The target is the delta subunit of formate dehydrogenase from Halomonadaceae.

Target sequence: MALQQDEHLVRMVNQIAANLGGGRDEVQAVESIRNHVEKFWARSMKQRLIASLAKDDNELAPLARLATQQLAERQAQKER

The binder is an antibody Fv, which starts as: VH: QVQLQQSGPELVRPGVSVKISCKGSGHTSKYSPIHWVRQSHVKSLEWIGVIVLFVGLTNYNQRFKGKATMTVDKSSSTAYLELARLTSEDSAIYYCSRLDSDSRRRLRYWGQGTTLTVSS VL: DIMLTQSPLSLPVSLGDQASISCRSSQGLQSSSGIYKLEWYLQKPGQSPKLLIYKLSNRVSGVPDRFSGSGSGTDFILKISRVEAEDLGVYYCFQTFSDPYTFGGGTKLEIK

The two are predicted to dock like this:
Amino acid sequence: MALQQDEHLVRMVNQIAANLGGGRDEVQAVESIRNHVEKFWARSMKQRLIASLAKDDNELAPLARLATQQLAERQAQKER
Amino acid sequence: QVQLQQSGPELVRPGVSVKISCKGSGHTSKYSPIHWVRQSHVKSLEWIGVIVLFVGLTNYNQRFKGKATMTVDKSSSTAYLELARLTSEDSAIYYCSRLDSDSRRRLRYWGQGTTLTVSS
Amino acid sequence: DIMLTQSPLSLPVSLGDQASISCRSSQGLQSSSGIYKLEWYLQKPGQSPKLLIYKLSNRVSGVPDRFSGSGSGTDFILKISRVEAEDLGVYYCFQTFSDPYTFGGGTKLEIK
């Protein structure tokens, strides 16, 4: 089901955030998470992760949310 | 805090289009979703869709595709709802809504509503 | 679409009474992480709706503790332990589990 697949992507990025965020300043952590997703996630997975920002009650962890916002901003700038 | 100011009431003939604005003031996250909801006597509250301000990402209730178009003006922090080919069934109060960017408080702000009357 | 059916449609009370408002969903609203995607709103006459409770049972900051939300599966209840005049208006449940998001039809809490 599409909703459960999106929850899986959110869980994945939250796990990435937990792994890359520990012991770092916020800016470095957010960029590391965003860079990982940009490099390793399929285009469709990135688009579906970005779409989670339209959900008020998404379950993105704080650093994952910031990284996803950066991803969305970069995608929007690229399409201009 | 955040306040959402909507454009004034509209009285229009069937067949035309109307564009309703929702302007945020105060401190808000540029990524906070903005929802559009309408309220009529017949169907009560209906969710129209959501738009993310800075990036323009949209998700529409399928029932409103072709009827409603959501846009944003990033420079003025204003969201717009355009309604096309109006009929009397579109007469309702239209609201914009967004969650506080500081989610620890979980406050949801609503515009004052824009009354649309489509008279035959 | 997920249908939310509220009952009763009108609930007359005396001040100080307990009130219970039911919302039944046409399907479950619990995510795989266990979170219920159900909210409760109060709309007073001439005003915009106001969020009272999110994720089934969490009160928004400033909402009195006489409001409580509960439920499981497809059956959800908003309780007001001691109704005050400021509680009068129309209550709506709202689901964000599945697109499109949908509201219940409303329950009017009014004085006998």

The site spans helical surfaces around Leu3 to Arg11, Ile50 to Ala54 and Gln69 to Ala76, plus a loop carrying Lys55, Asp56, Asp57 and Glu59. Heavy- and light-chain residues are prefixed H: and L:, while target residues have no prefix. Numbering runs sequentially along each chain rather than by an antibody scheme.

All structures and binding effects here are computed, not measured. Each variant is compared with the parent sequence, the best design up to that point.

## Variant 1: H:L99G/L:K37R

H:Leu99 in CDR-H3 rests against Asp56, while L:Lys37 in CDR-L1 pairs with Glu59 and hydrogen-bonds to the Asp57 backbone. The variant is predicted to bind far worse. No reliable complex emerges, so either the missing leucine or the bulkier arginine could be responsible.

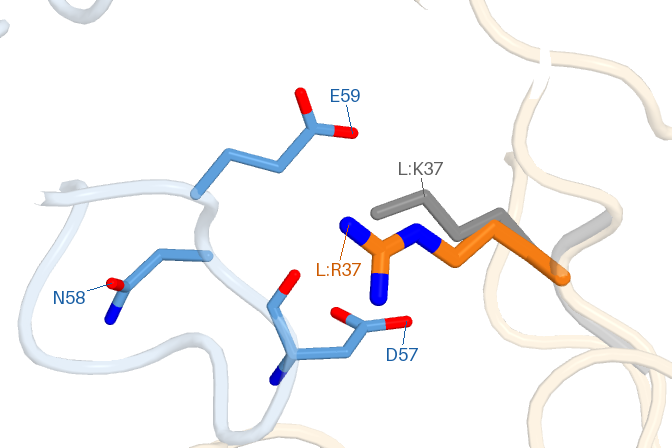
L:K37R, overlaid on the parent's pose near Asp57, Asn58 and Glu59, with the old side chain gray, the new one orange and target residues blue. Dashes in these pictures mark polar contacts in a single prediction; only those that persist from model to model count as bonds in the text.

## Variant 2: L:S32A/L:K37N

L:Ser32 in CDR-L1 hydrogen-bonds to Glu7 and Arg11, and L:Lys37 holds Asp57 and Glu59. Predicted binding is essentially unchanged, and the parent stays. Alanine keeps a backbone bond to Glu7, while asparagine only grazes Lys55. New contacts from neighboring residues to Leu3 and Glu7 may offset the losses.

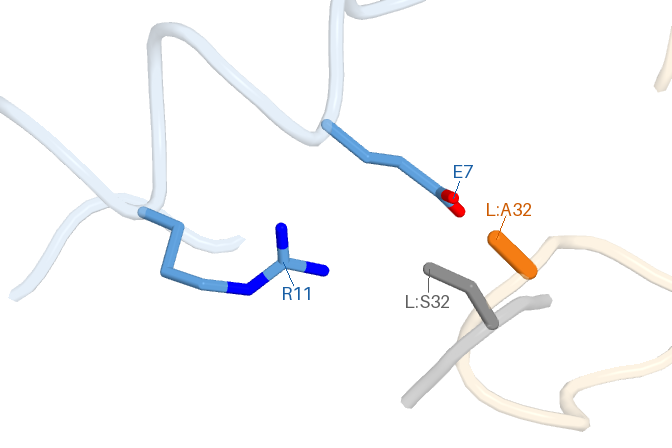
L:S32A beside Glu7 and Arg11.

## Variant 3: H:V55I/L:S32L

H:Val55 in CDR-H2 touches Ala72, and L:Ser32 has its bonds to Glu7 and Arg11. This pair is predicted to boost binding and becomes the parent sequence. Leucine keeps the backbone bond and lies along Gln4, Glu7 and His8, whereas isoleucine just brushes Leu53 and Ala72. Covering more of the first helix is a plausible benefit, though neither substitution is tested alone.

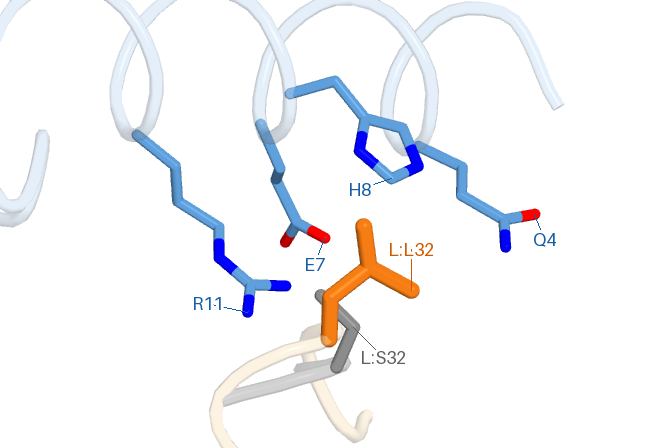
L:S32L among Gln4, Glu7, His8 and Arg11.

## Variant 4: H:P33Y/L:L32N

H:Pro33 in CDR-H1 sits against Ala54, and L:Leu32 covers Gln4, Glu7 and His8. The change is computed to be strongly unfavorable. Tyrosine adds hydrogen bonds to Asn58 and the Leu53 backbone, but asparagine retains only a hydrogen bond to Glu7. The new polar contacts apparently cannot repay the lost leucine packing or the cost of fitting a large ring.

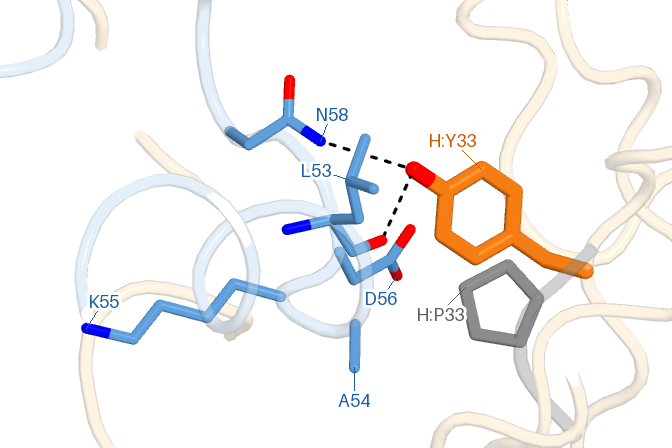
H:P33Y near Leu53, Ala54 and Asn58.

## Variant 5: H:R106V/L:D99K/L:Y101S

H:Arg106 in CDR-H3 forms a salt bridge with Asp57. In CDR-L3, L:Asp99 and L:Tyr101 lightly touch Leu3 and Lys55, respectively. The variant is predicted to bind much worse. It has no dependable pose to inspect, but losing a positive charge beside the acidic loop is a reasonable suspect.

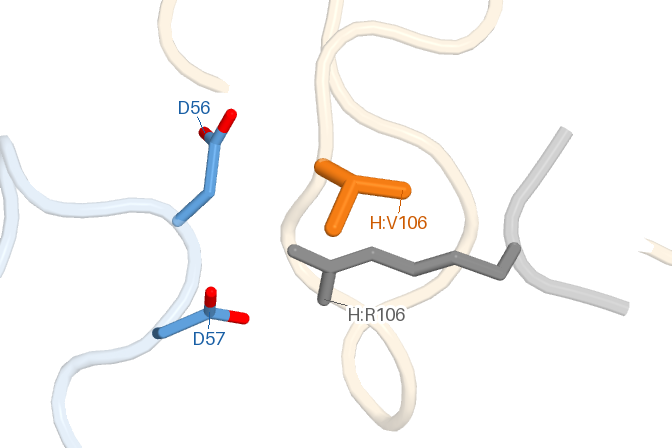
H:R106V, overlaid on the parent's pose near Asp56 and Asp57.

## Variant 6: H:Y31A/L:S31H

H:Tyr31 in CDR-H1 lies across Gln69 and Glu73, hydrogen-bonding to the latter, and L:Ser31 bonds to Glu59. These substitutions are predicted to diminish binding. Alanine reaches only Gln69. Histidine contacts Gln4 and Glu7 instead of Glu59, and L:Leu32 loses its hold on Glu7 and His8, suggesting that the larger residue displaces its neighbor.

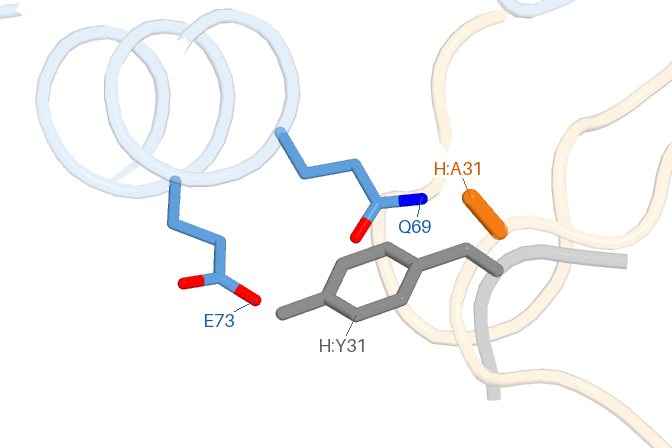
H:Y31A facing Gln69 and Glu73.

## Variant 7: H:P33S/L:L32S

H:Pro33 meets Ala54, and L:Leu32 lies along the first helix. The pair is computed to be highly unfavorable. H:Ser33 makes no lasting contact, and L:Ser32 trades packing for hydrogen bonds to Glu7 and Arg11. As in variant 4, replacing both nonpolar side chains seems costly.

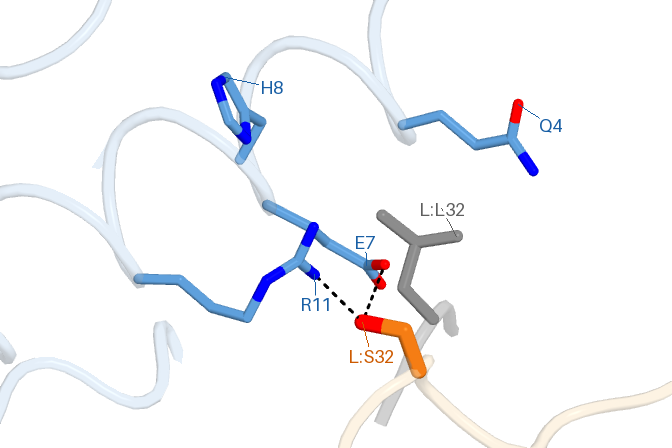
L:L32S among Gln4, Glu7, His8 and Arg11.

## Variant 8: H:L57W/H:L99R/H:R106H

H:Leu57 in CDR-H2 covers Ile50 and Ala51, H:Leu99 touches Asp56, and H:Arg106 pairs with Asp57. This combination is predicted to bind worse. Tryptophan keeps only Ile50, and histidine, mostly uncharged, loses Asp57. The new arginine bonds to the Asp56 backbone without forming a salt bridge, so positive charge may help only where it is well placed.

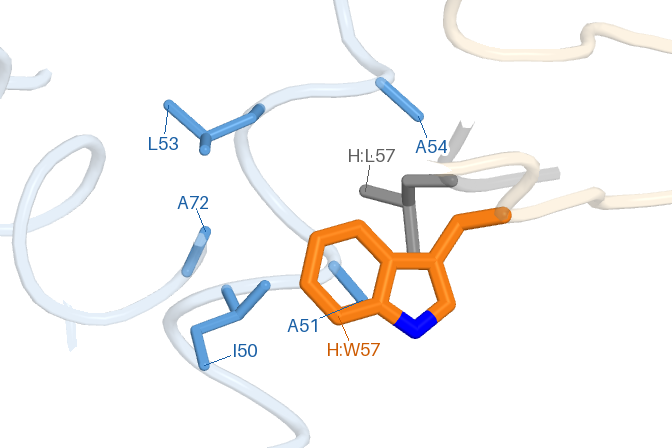
H:L57W near Ile50 and Ala51.

## Variant 9: H:P33N/L:D99N

H:Pro33 contacts Ala54, and L:Asp99 skims Leu3. Predicted binding stays about level, so the parent is kept. L:Asn99 makes no stable contact, while H:Asn33 bonds to the Leu53 backbone and H:Val50 moves against Ala54. Proline therefore looks replaceable here, which points some suspicion at the loss of L:Leu32 in variants 4 and 7.

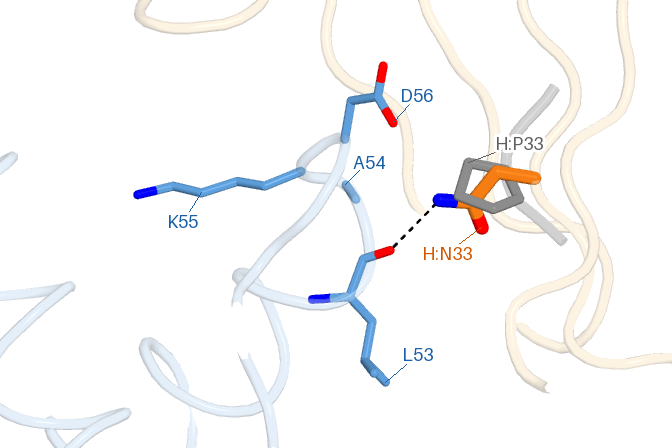
H:P33N near Leu53 and Ala54.

## Variant 10: H:L107K/L:F97Y

H:Leu107 in CDR-H3 has no persistent target contact, and L:Phe97 in CDR-L3 leans on Leu3. The variant is predicted to bind better and is carried forward. Tyrosine keeps Leu3, lysine makes no steady contact, and H:Leu57 extends onto Leu53 and Ala54. Extra positive charge might suit this acidic site, but direct contacts do not explain the gain.

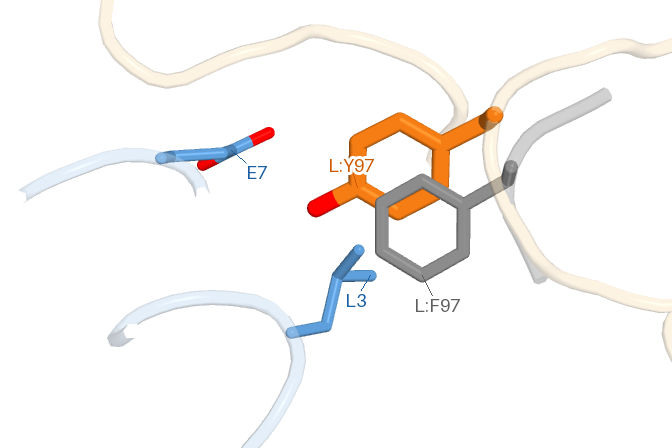
L:F97Y near Leu3 and Glu7.

## Variant 11: H:Y31H/L:K55H/L:Y97F

H:Tyr31 engages Gln69 and Glu73, L:Lys55 in CDR-L2 forms a salt bridge with Asp57, and L:Tyr97 touches Leu3. The set is computed to be unfavorable. All keep their partners, but L:His55 offers a hydrogen bond in place of the salt bridge. That lost charge may matter, as may undoing L:F97Y.

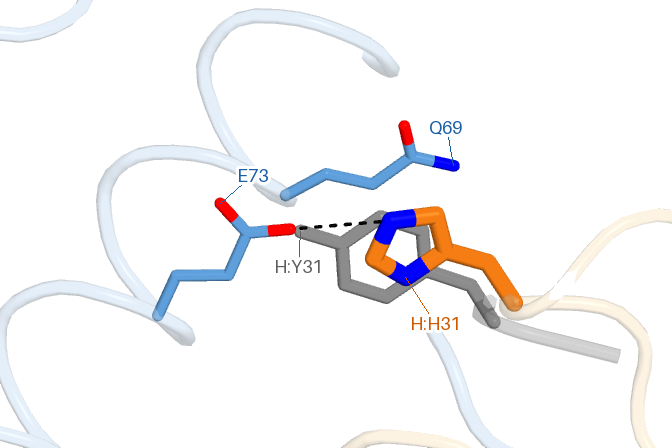
H:Y31H facing Gln69 and Glu73.

## Variant 12: H:R108S/L:L32G

H:Arg108 in CDR-H3 is salt-bridged to Asp56, and L:Leu32 rests on Glu7 and His8. The substitutions are predicted to diminish binding sharply. Serine no longer engages the target, and glycine preserves only the backbone bond to Glu7. Both the ion pair and the packing are gone, and either could account for the drop.

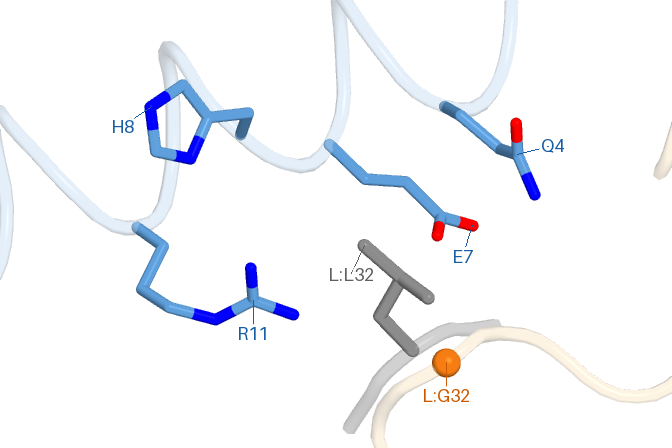
L:L32G near Glu7 and His8.

## Variant 13: H:R108G/L:S33Y/L:I35H

H:Arg108 pairs with Asp56, while in CDR-L1, L:Ser33 hydrogen-bonds to Glu59 and L:Ile35 lies against it. This variant is predicted to bind far worse. Tyrosine reaches Arg11, Asn14 and Glu59, but histidine hardly meets Glu59. Glycine loses Asp56, the H:Arg106 bridge to Asp57 also goes, and L:Glu39 now sits near the like-charged Asp56. Arginine at heavy position 108 probably helps anchor the whole acidic loop.

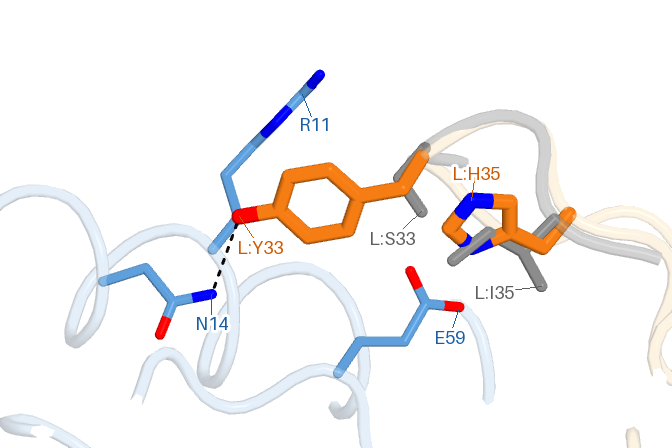
L:S33Y/L:I35H near Arg11, Asn14 and Glu59.

## Variant 14: H:H35F/H:L99M/L:S31R

H:His35 in CDR-H1 hydrogen-bonds to Asp56, H:Leu99 flanks the same aspartate, and L:Ser31 bonds to Glu59. The change is computed to be very unfavorable. Phenylalanine touches Asp56 but cannot hydrogen-bond, methionine loses contact, and arginine pairs with Glu7 instead of Glu59. Enclosing a carboxylate while removing its hydrogen-bond partner likely costs more than the new salt bridge returns.

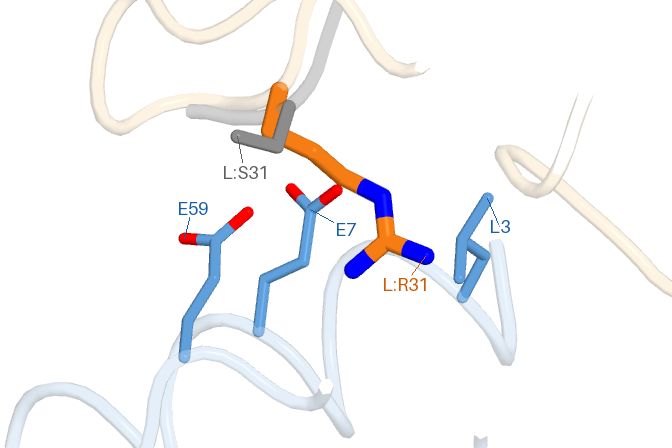
L:S31R near Glu7 and Glu59.

## Variant 15: H:Y31R/H:L57V/L:L32S

H:Tyr31 meets Gln69 and Glu73, H:Leu57 spans Ile50, Ala51, Leu53 and Ala54, and L:Leu32 covers Glu7 and His8. The variant is predicted to bind much worse. Arginine pairs with Glu73, but H:Lys30 loses its own bridge to that residue. The shorter valine only skims its patch, and serine again swaps packing for hydrogen bonds. Shrinking both leucines is the likeliest cost.

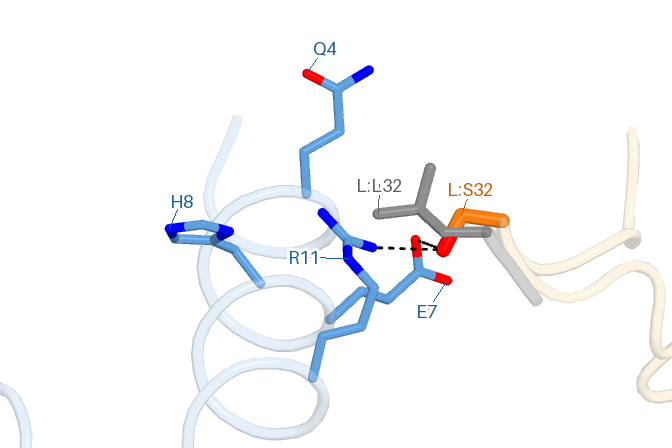
L:L32S near Glu7, His8 and Arg11.

## Variant 16: H:V50M/L:K55R

H:Val50 in CDR-H2 grazes Ala54, and L:Lys55 lies against Asp57 in a salt bridge. The pair is predicted to diminish binding. Methionine spreads over Ala54, Lys55 and Asp56, and arginine keeps the bridge but not the packing. L:Glu39 ends up near Asp56 instead of Asp57, hinting that the added bulk shifts the loop unhelpfully.

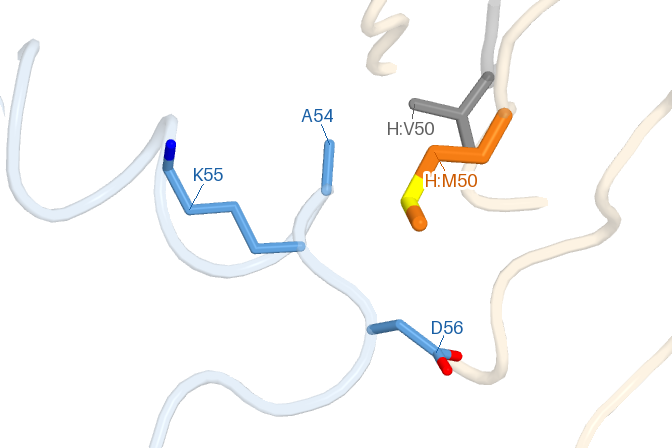
H:V50M beside Ala54, Lys55 and Asp56.

## Variant 17: H:L53T/H:G56D/H:D100V

H:Leu53 and H:Gly56 in CDR-H2 and H:Asp100 in CDR-H3 have no lasting contact with the target. The substitutions are computed to be favorable and give the new parent sequence. The replacements make no steady contact either. However, H:Phe54 gains Leu53, Gln69 and Ala72, while H:Leu57 and H:Tyr31 give up some packing. The effect is presumably indirect, perhaps through loop shape.

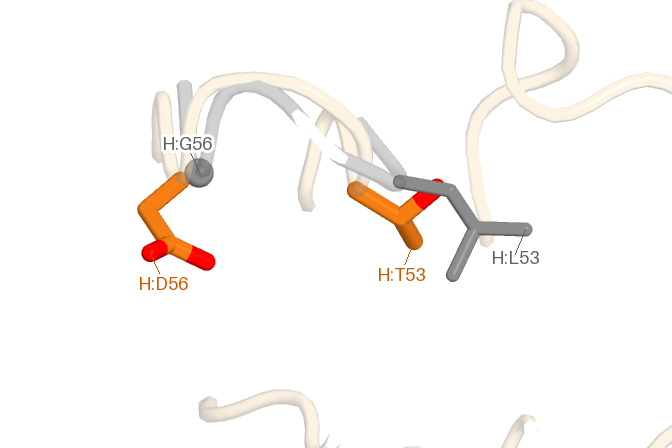
H:L53T/H:G56D, with no target residue close enough to be drawn.

## Variant 18: H:R106Y/L:I35Y

H:Arg106 pairs with Asp57, and L:Ile35 rests against Glu59. This variant is predicted to bind worse. H:Tyr106 makes no stable contact, L:Tyr35 scarcely reaches Glu59, and H:Phe54 loses its recent gains. Every replacement of H:Arg106 accompanies a predicted decline, consistent with Asp57 preferring a cationic partner.

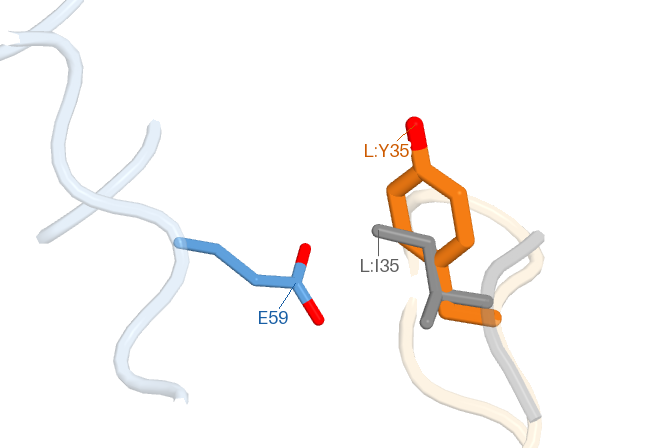
L:I35Y beside Glu59.

## What the target wants

The best design is variant 17, which carries H:L53T/H:V55I/H:G56D/H:D100V/H:L107K/L:S32L/L:F97Y. It is predicted to bind far better than the start, and its interface is modelled with confidence.

Final sequence: VH: QVQLQQSGPELVRPGVSVKISCKGSGHTSKYSPIHWVRQSHVKSLEWIGVIVTFIDLTNYNQRFKGKATMTVDKSSSTAYLELARLTSEDSAIYYCSRLVSDSRRRKRYWGQGTTLTVSS VL: DIMLTQSPLSLPVSLGDQASISCRSSQGLQSLSGIYKLEWYLQKPGQSPKLLIYKLSNRVSGVPDRFSGSGSGTDFILKISRVEAEDLGVYYCFQTYSDPYTFGGGTKLEIK

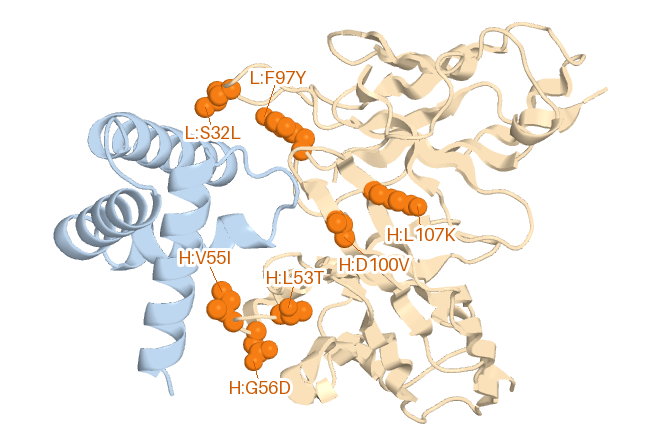
The final complex, with the target pale blue, the binder pale orange and side chains that differ from the start as orange spheres.

Substitutions always come in groups here, so preferences at single positions are inferences. At the acidic loop, the predictions favor well-placed cations and hydrogen-bond donors: H:Arg108 and H:His35 for Asp56, with H:Leu99 alongside, and H:Arg106 and L:Lys55 for Asp57. Glu59 is served by the small hydroxyl side chains of L:Ser31 and L:Ser33, next to L:Ile35 and the apparently more dispensable L:Lys37.

On the helices, the predictions favor nonpolar and aromatic side chains. L:Leu32 covers Glu7, L:Tyr97 meets Leu3, and H:Leu57 fits Ile50 and Ala51. H:Tyr31, H:Phe54 and H:Ile55 line the stretch from Gln69 to Ala76, where H:Lys30 pairs with Glu73.

The predictions argue against removing the arginines facing Asp56 and Asp57, trading the interface leucines for small or polar residues, or adding bulk around the acidic loop. An extra hydrogen bond or salt bridge often fails to offset such changes, whereas positions that do not touch the target are worth exploring.